Our target is an RloB family protein from Gordonibacter urolithinfaciens, and the stretch we work with may be just one domain of it: MIKPKLHLIVSEGTKTELQYFQAFADEVNRRFSGEGRRAADRIRFRVKGVGDNTLAVFEEARRLAREWERETGMPPSHVWVVYDKDDFPDERFDEVERLCRCEQDGETAYHALWSNQCVELWFLLHFENLQSDISRNDYCGKLGDCMRQRGLGDRYRKNDPLLFEKLFPLRIEAMRNAERLMARREEGLPPSKCAPGTKVYELFSELEWCFC
The binder is a nanobody of 126 residues, and it starts out as: EVQLLESGGGLVQAGDSLRLSCAASGRTLRLKNMGWFRQAPGKEREFVAAISRITGFTYYADSVKGRFTISRDNAKNTVYLQMNSLKPEDTAIYYCAAVPSTINMNYPDPSQYDYWGQGTQVTVSS

Folding the sequences together gives this model.
Amino acid sequence: MIKPKLHLIVSEGTKTELQYFQAFADEVNRRFSGEGRRAADRIRFRVKGVGDNTLAVFEEARRLAREWERETGMPPSHVWVVYDKDDFPDERFDEVERLCRCEQDGETAYHALWSNQCVELWFLLHFENLQSDISRNDYCGKLGDCMRQRGLGDRYRKNDPLLFEKLFPLRIEAMRNAERLMARREEGLPPSKCAPGTKVYELFSELEWCFC
Amino acid sequence: EVQLLESGGGLVQAGDSLRLSCAASGRTLRLKNMGWFRQAPGKEREFVAAISRITGFTYYADSVKGRFTISRDNAKNTVYLQMNSLKPEDTAIYYCAAVPSTINMNYPDPSQYDYWGQGTQVTVSS
């Protein structure tokens, strides 16, 4: 009778972000969706990318959650909406967090996992305690340098199928660096005014018990 | 399903030090944050300090920064509050609190903590 808790990750990105979060989901599913787990501890993840022509990431996340509910007979307990500031106007970027907080779909919690300026900030926090904003064009270079120093490749590639595996051992430090970064955020500031900043670490903090 | 037990309170003189402990028991695997609040007679409960059990990252109320240190021992499911340079204003019942989530966490907000201990009295005389 007791069914696993369903988690849906909806990624605005369709290349590196999708591959990275799919690998995260695969690892959790491998450990915690099986029938041999305690009923209260069973979890199942699904990851979906939002296509290049999608007009609104929050509304697409709602559509995908309802689609999965039709398939499973129950809504996801958690929907994790992953998106970047990039070129979006401030108001559109900020609206997604507001919509996630305001969504009243009964059993489903929506979580805004934004990165300002981009998800590469979350990747870079695995190696560095970054406290000042940098150009998004500089993230890939800095990541490449960090990865070379650790023997994790000669450069950062946006389509690296092993990125999750490479970064996973460093996740605790990444979470701490993100916490330190976000602790400097002034109360009440919208996401568009919080560069550098990322909430991706909240997914990892929520699910870290799965990896212990 | 989680119980918190504080210890280490007592009567001390201004300028003294005291160390509080909070041991967590029960289904503690999912606990992510633990912290300390205090309540003086006739006042509302106020935030003192919090620590992430995952990362060790800490938060402090401005009134205790530099004097109090929160720390953890995850193997014992215990957090500690080292209180130095105690003042009469620190007199209060100190409560341990814990929560299983960090999503949108406002660490000073007592309403966001799910589990509470019964408290331990700290009295600082002049």

Both chains are numbered sequentially as shown, so the nanobody numbers follow no antibody scheme. Everything you hear about structure, contacts or rank is computed, not measured: take each binding effect as a prediction from modelled structures.

Now the site. Much of it is helical and acidic. The target offers Glu179, Glu202, Glu206 and Glu208, with Asp41 nearby, but also Arg176 and Arg180, and greasy surface at Met175, Trp209 and Trp80. In the starting model, the binder's CDR1 brings Arg30 to the target's Asp41 and Trp209, and Lys32 to Glu206. CDR2 lays Ile54, Thr55 and Phe57 along the helix holding Met175, Arg176 and Glu179. CDR3 sends Ile103 towards Trp80, His111 and Glu206, while Ser101 and Asn104 form hydrogen bonds.

The first design carries Thr102Val, in CDR3. It ranks higher than the start, a predicted gain, and becomes the best design so far. Thr102 only grazes the target's Glu202, Ser205 and Glu206; Val102 sits firmly against Glu202 and Ser205. Valine is about as large as threonine but less polar, which may favor this closer packing.

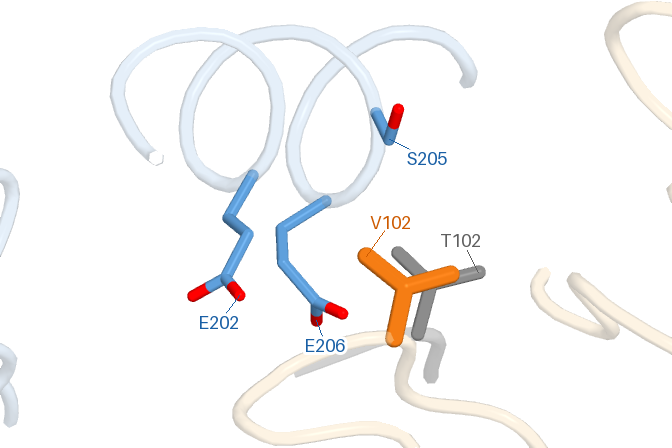
Thr102Val in close-up, with the old side chain in gray, the new one in orange, and the target's Glu202, Ser205 and Glu206 in blue. Only one of the repeated predictions is pictured each time, with dashes for its possible hydrogen bonds; the text goes by what most predictions agree on, which may be fewer bonds.

Next comes Asn33Ile/Ser52Asn/Ile103Leu/Gln112Ser. The modelled interaction gets stronger, and all four substitutions are carried forward. Asn52 now hydrogen-bonds to the target's Glu179, where Ser52 made only slight contact. Leu103 stays on Trp80 and Glu206, swapping His111 for Glu202. Ile33 just reaches Glu179, and residue 112 touches nothing before or after. Asparagine's longer polar side chain plausibly helps at 52, but the four arrive together, so none earns the credit alone.

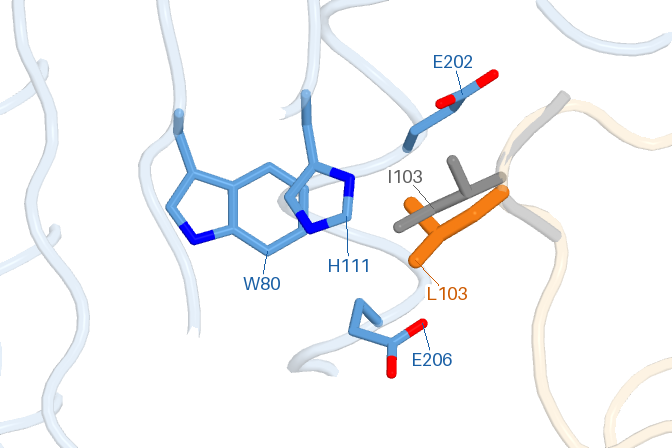
Ile103Leu, one of the four substitutions, beside the target's Trp80, His111, Glu202 and Glu206.

Now a single substitution in CDR3, Asn104Pro. It ranks far lower, and the best design so far stands. Asn104 hydrogen-bonds to the target's Lys199 through its side chain and to Glu202 through its backbone. With proline, the model no longer places the binder reliably. Proline stiffens the chain and lacks asparagine's polar side chain, a likely reason for the loss.

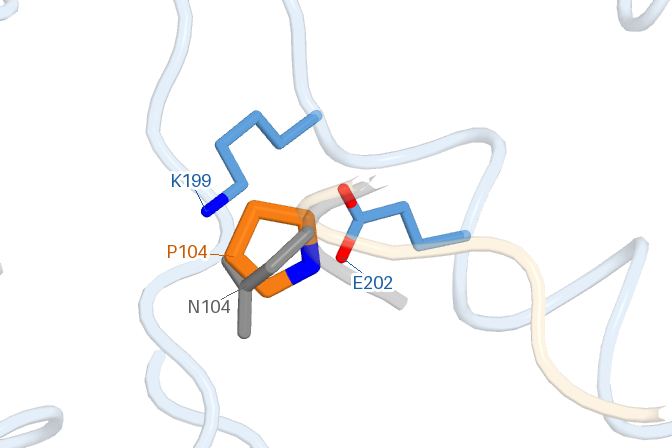
Asn104Pro, laid onto the earlier design's pose, near the target's Lys199 and Glu202.

Val102Thr takes position 102 back to its original residue. This design ranks lower, a plain predicted loss, so valine stays. Thr102 merely brushes the target's Ser205 and Glu206, and the packing on Glu202 goes. Lys32 regains a hydrogen bond to the backbone of Glu206, yet the rank still falls. This mirrors the first design, and again the less polar side chain seems to suit the spot.

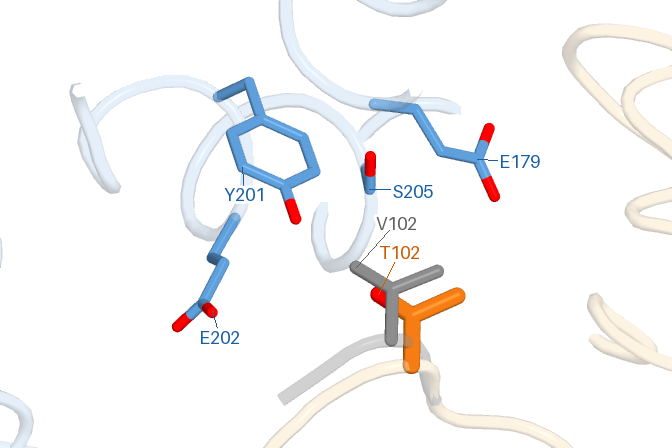
Val102Thr, shown with the target's Glu179, Tyr201, Glu202 and Ser205.

Four substitutions follow: Arg30Pro/Thr55Asp/Phe57Leu/Leu103Val. Affinity is expected to drop sharply, and none is kept. The parent has Arg30 on the target's Trp209, Thr55 bonded to Glu179 and Arg176, Phe57 along the same helix, and Leu103 on Trp80. The new model has no dependable pose, so individual contacts can't be compared. An acidic Asp55 facing Glu179 is one plausible source of trouble, though the group hides which change matters most.

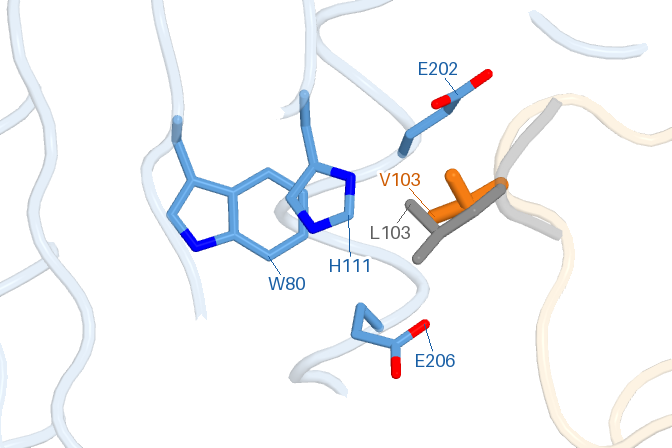
Leu103Val, laid onto the earlier design's pose, with the target's Trp80, His111, Glu202 and Glu206.

What about larger aromatics in CDR2? The design is Ile33Gln/Ile54Trp/Phe57Trp/Tyr107Leu, and it ranks far lower. Nothing is carried forward. Before the change, Phe57 packs against the target's Glu179, Arg180 and Ala183, while Ile33, Ile54 and Tyr107 make only light contacts. Afterwards the pose is unreliable. Two bulky tryptophans may overfill this surface, but the model can't separate them from the other two substitutions.

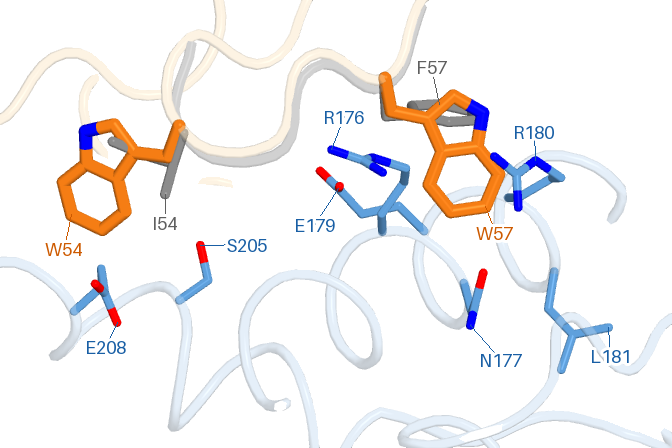
Ile54Trp and Phe57Trp, laid onto the earlier design's pose, around the target's Arg176, Asn177, Glu179, Arg180, Leu181, Ser205 and Glu208.

Leu103Arg comes alone. It brings a large predicted loss, and Leu103 remains. The leucine packs on the target's Trp80, Glu202 and Glu206; with arginine there, the binder has no trustworthy placement. You might expect the two glutamates to welcome a positive charge, but a long charged side chain is probably a poor substitute for a compact, greasy one.

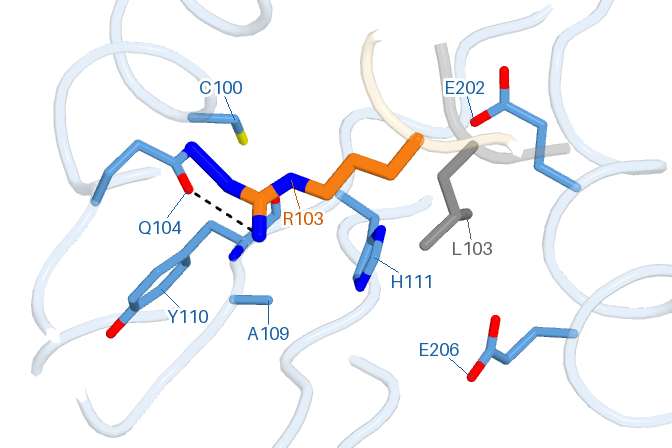
Leu103Arg, near the target's Cys100, Gln104, Ala109, Tyr110, His111, Glu202 and Glu206.

Arg30Tyr/Ile33Phe/Pro100Gly/Tyr107Leu ranks about level with the best design so far, and isn't adopted. Tyr30 hydrogen-bonds to the target's Asp41 and still packs on Trp209. Phe33 and Gly100 keep the slight contacts of their predecessors, on Glu179 and Glu206, while Leu107 loses its light touch on Glu179. Tyrosine is both aromatic and polar, which could explain how it stands in for Arg30.

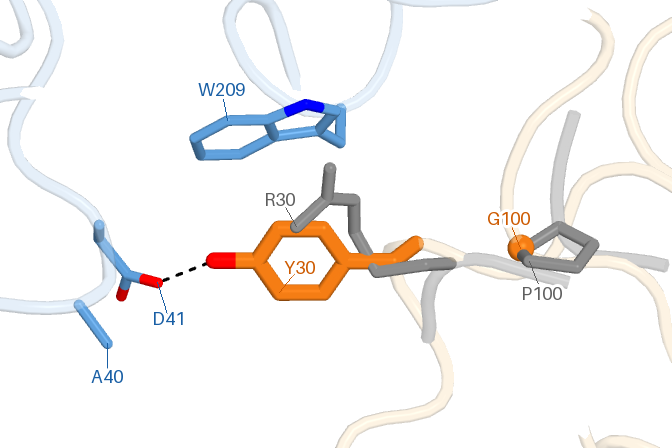
Arg30Tyr and Pro100Gly, with the target's Ala40, Asp41 and Trp209.

Another charge at 103 arrives with Leu103Lys/Tyr107His. It ranks far lower, and neither substitution is kept. Lys103 loses the leucine's hold on the target's Trp80, Glu202 and Glu206, and His107 no longer touches Glu179. Ser101 also loses its hydrogen bond to Glu206. As with arginine, charge seems a poor trade for greasy contact at 103, though here His107 shares the blame.

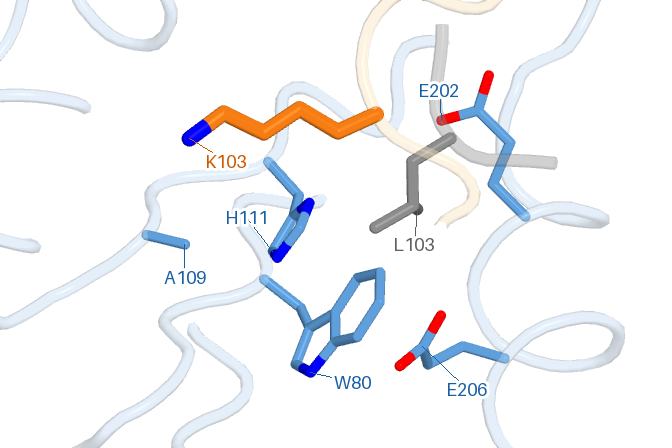
Leu103Lys, beside the target's Trp80, Ala109, His111, Glu202 and Glu206.

Phe57Val, in CDR2, leaves the predicted rank essentially unchanged, so Phe57 stays for now. Valine keeps contact with the target's Glu179 and Arg180, and exchanges Ala183 for Arg176. Elsewhere, Asn104 loses its bond to Lys199 while Lys32 gains one to the backbone of Glu206. An aromatic ring doesn't appear essential here; a smaller nonpolar side chain can also cover the helix.

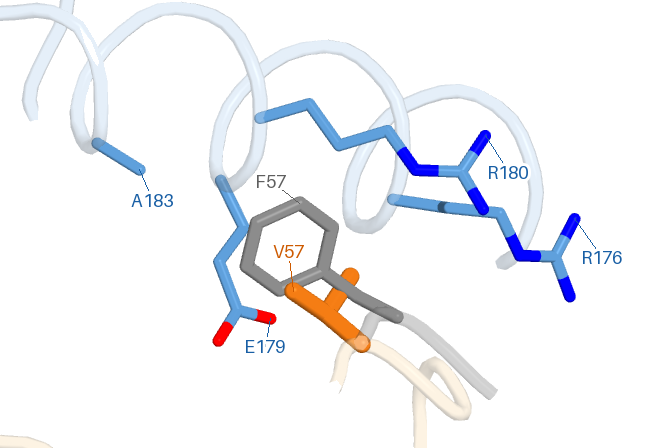
Phe57Val, against the target's Arg176, Glu179, Arg180 and Ala183.

The next four are Asn52Asp/Phe57Tyr/Tyr59Gly/Ser101Pro. The modelled interaction gets much weaker, and all four are dropped. Their parents include Asn52, bonded to the target's Glu179, Tyr59, packed on Ala183, and Ser101, bonded to Glu206. The new pose can't be trusted. Asp52 would put negative charge near Glu179, a likely problem, but the cost can't be divided among the four.

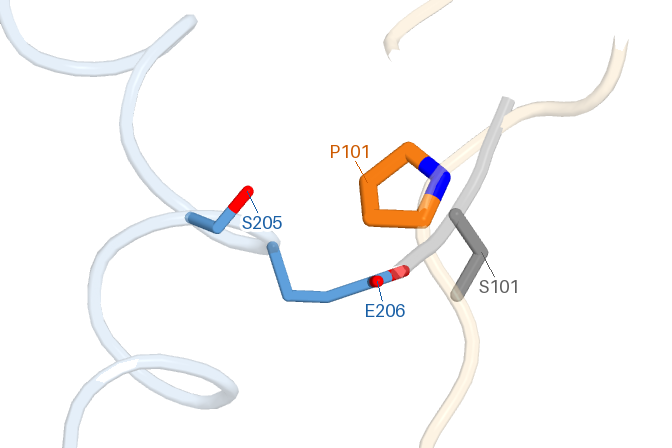
Ser101Pro, laid onto the earlier design's pose, near the target's Ser205 and Glu206.

Thr55Ser is about as small as a substitution gets, and it ranks lower. Threonine is retained. Ser55 keeps the hydrogen bonds to the target's Arg176 and Glu179, and still packs on Met175 and Arg176. What disappears is the packing on Glu179. Serine lacks threonine's methyl group, and that missing bit of nonpolar surface may account for the loss.

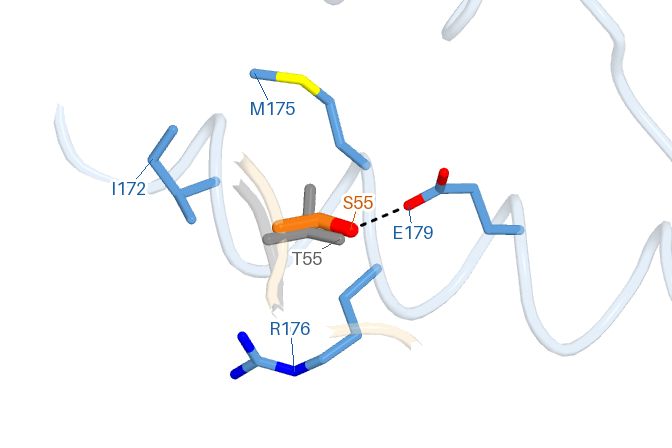
Thr55Ser, with the target's Ile172, Met175, Arg176 and Glu179.

In CDR1, Ile33Ala is expected to reduce affinity, and Ile33 stays. The isoleucine makes only a slight contact with the target's Glu179, and alanine makes none. Val102 also loses its packing on Glu202, while Leu29 gains Trp209. The smaller side chain offers less nonpolar surface, but contacts this modest don't fully explain the drop.

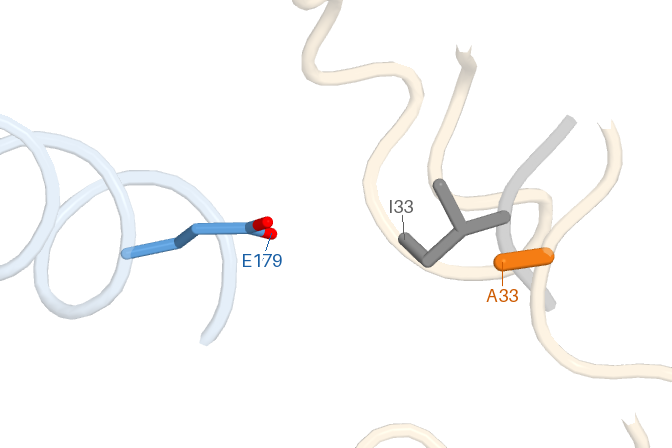
Ile33Ala, with the target's Glu179.

Thr55Glu/Phe57Leu/Tyr59Phe/Pro100Arg ranks far lower, and the best design so far is untouched. Thr55, Phe57 and Tyr59 all contact the target's Glu179 helix in the parent, and Pro100 lightly meets Glu206. With all four replaced, no reliable pose emerges. Glu55 would face Glu179, like charge against like, so repulsion is a reasonable suspect, though not an isolated one.

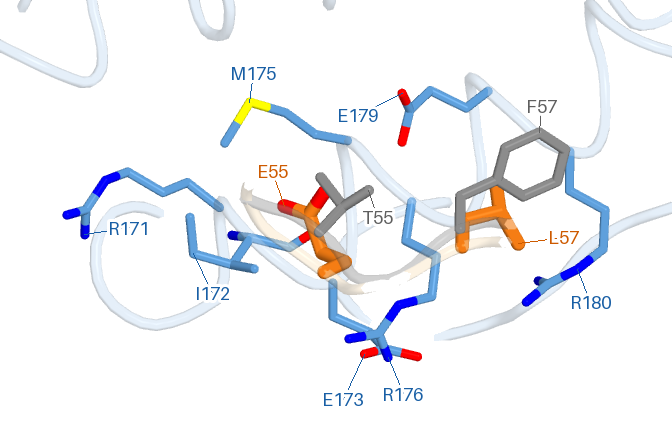
Thr55Glu and Phe57Leu, laid onto the earlier design's pose, around the target's Arg171, Ile172, Glu173, Met175, Arg176, Glu179 and Arg180.

Pro100Leu/Tyr107Arg finishes roughly even with its parent, and isn't carried forward. Arg107 forms a salt bridge with the target's Glu179, where Tyr107 made only light contact. Leu100 touches Glu206 as slightly as proline did. Thr55 and Val102 meanwhile lose packing on Glu179 and Glu202, which may offset the added charge pairing.

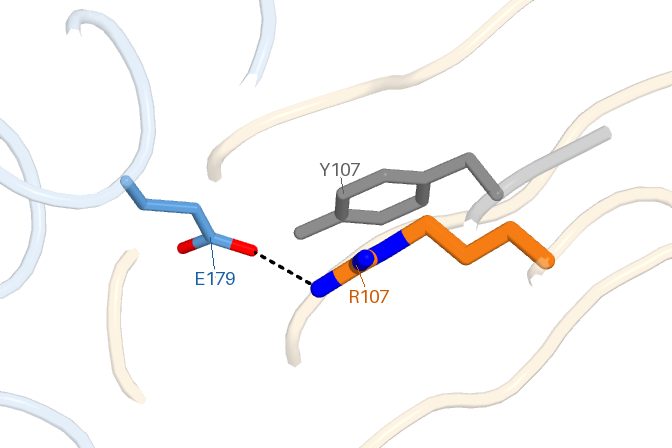
Tyr107Arg, facing the target's Glu179.

Phe57Leu returns, this time with Val99Ala. The pair ranks higher, a predicted gain, and both substitutions join the best design so far. Leu57 packs on the target's Arg176, Glu179 and Arg180, letting go of Ala183, much as Val57 did. Residue 99 has no steady target contact either way. Leucine's flexible, nonpolar side chain may suit this stretch, but the pairing leaves the credit unassigned.

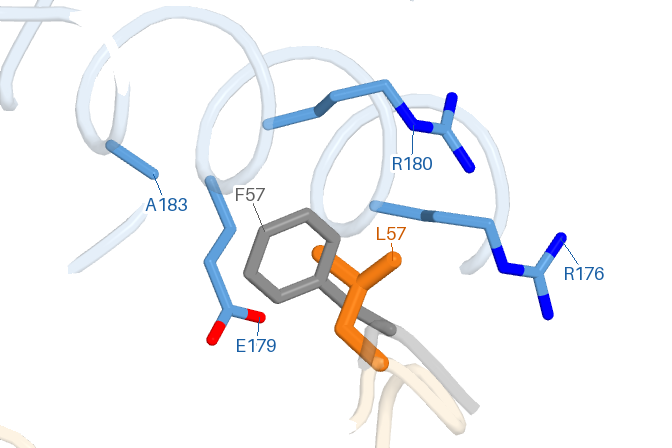
Phe57Leu, against the target's Arg176, Glu179, Arg180 and Ala183.

Finally, Tyr59Ser. It ranks far lower, and Tyr59 remains. In this newer parent, Tyr59 hydrogen-bonds to the target's Glu179; Ser59 makes no steady contact. Serine is probably too short to do the same job.

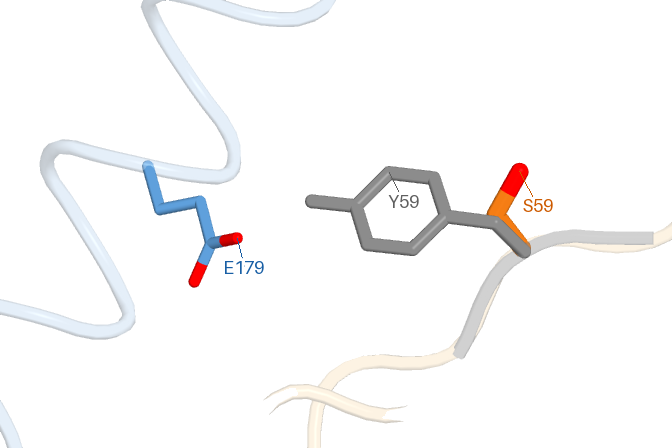
Tyr59Ser, with the target's Glu179.

So the best design overall is the one with Phe57Leu/Val99Ala added to the earlier gains, and it ranks far higher than the start: EVQLLESGGGLVQAGDSLRLSCAASGRTLRLKIMGWFRQAPGKEREFVAAINRITGLTYYADSVKGRFTISRDNAKNTVYLQMNSLKPEDTAIYYCAAAPSVLNMNYPDPSSYDYWGQGTQVTVSS

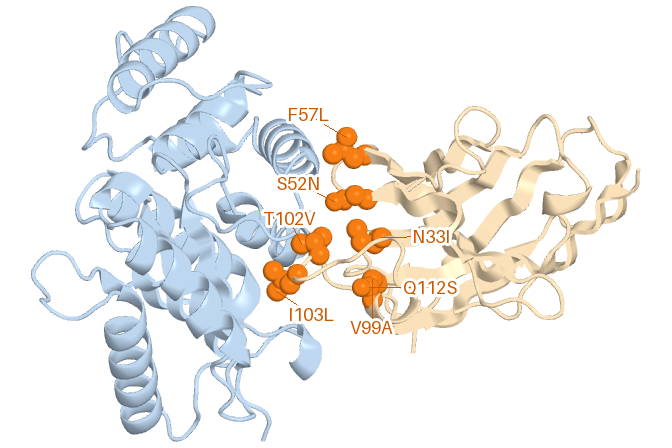
The whole final complex, with the target in pale blue, the binder in pale orange, and side chains that differ from the start as orange spheres.

What does this target want from a binder? The predictions favor a nonpolar side chain at 103, set against the target's Trp80 and Glu202/Glu206. Leucine serves well, arginine fails alone, and lysine fails in company. At 102 they favor valine over threonine, in both directions.

Along the Glu179 helix, they favor Thr55, with its hydrogen bonds and its methyl group, and Tyr59, whose loss is costly. Asn52 looks useful through its bond to Glu179, though it was never tested alone. Position 57 accepts phenylalanine, valine or leucine, with leucine's advantage tied to Val99Ala. Position 33 prefers isoleucine to alanine. At 30, arginine pairs with Asp41 and packs on Trp209, and tyrosine looks like a workable alternative. Position 107 seems tolerant, since leucine and arginine there both appear in designs that hold level.

As for what to avoid, proline at 104 is the clearest case. Acidic residues at 52 or 55, facing Glu179, and tryptophans at 54 and 57 appear only in groups that fail, so treat those as sensible cautions rather than settled rules.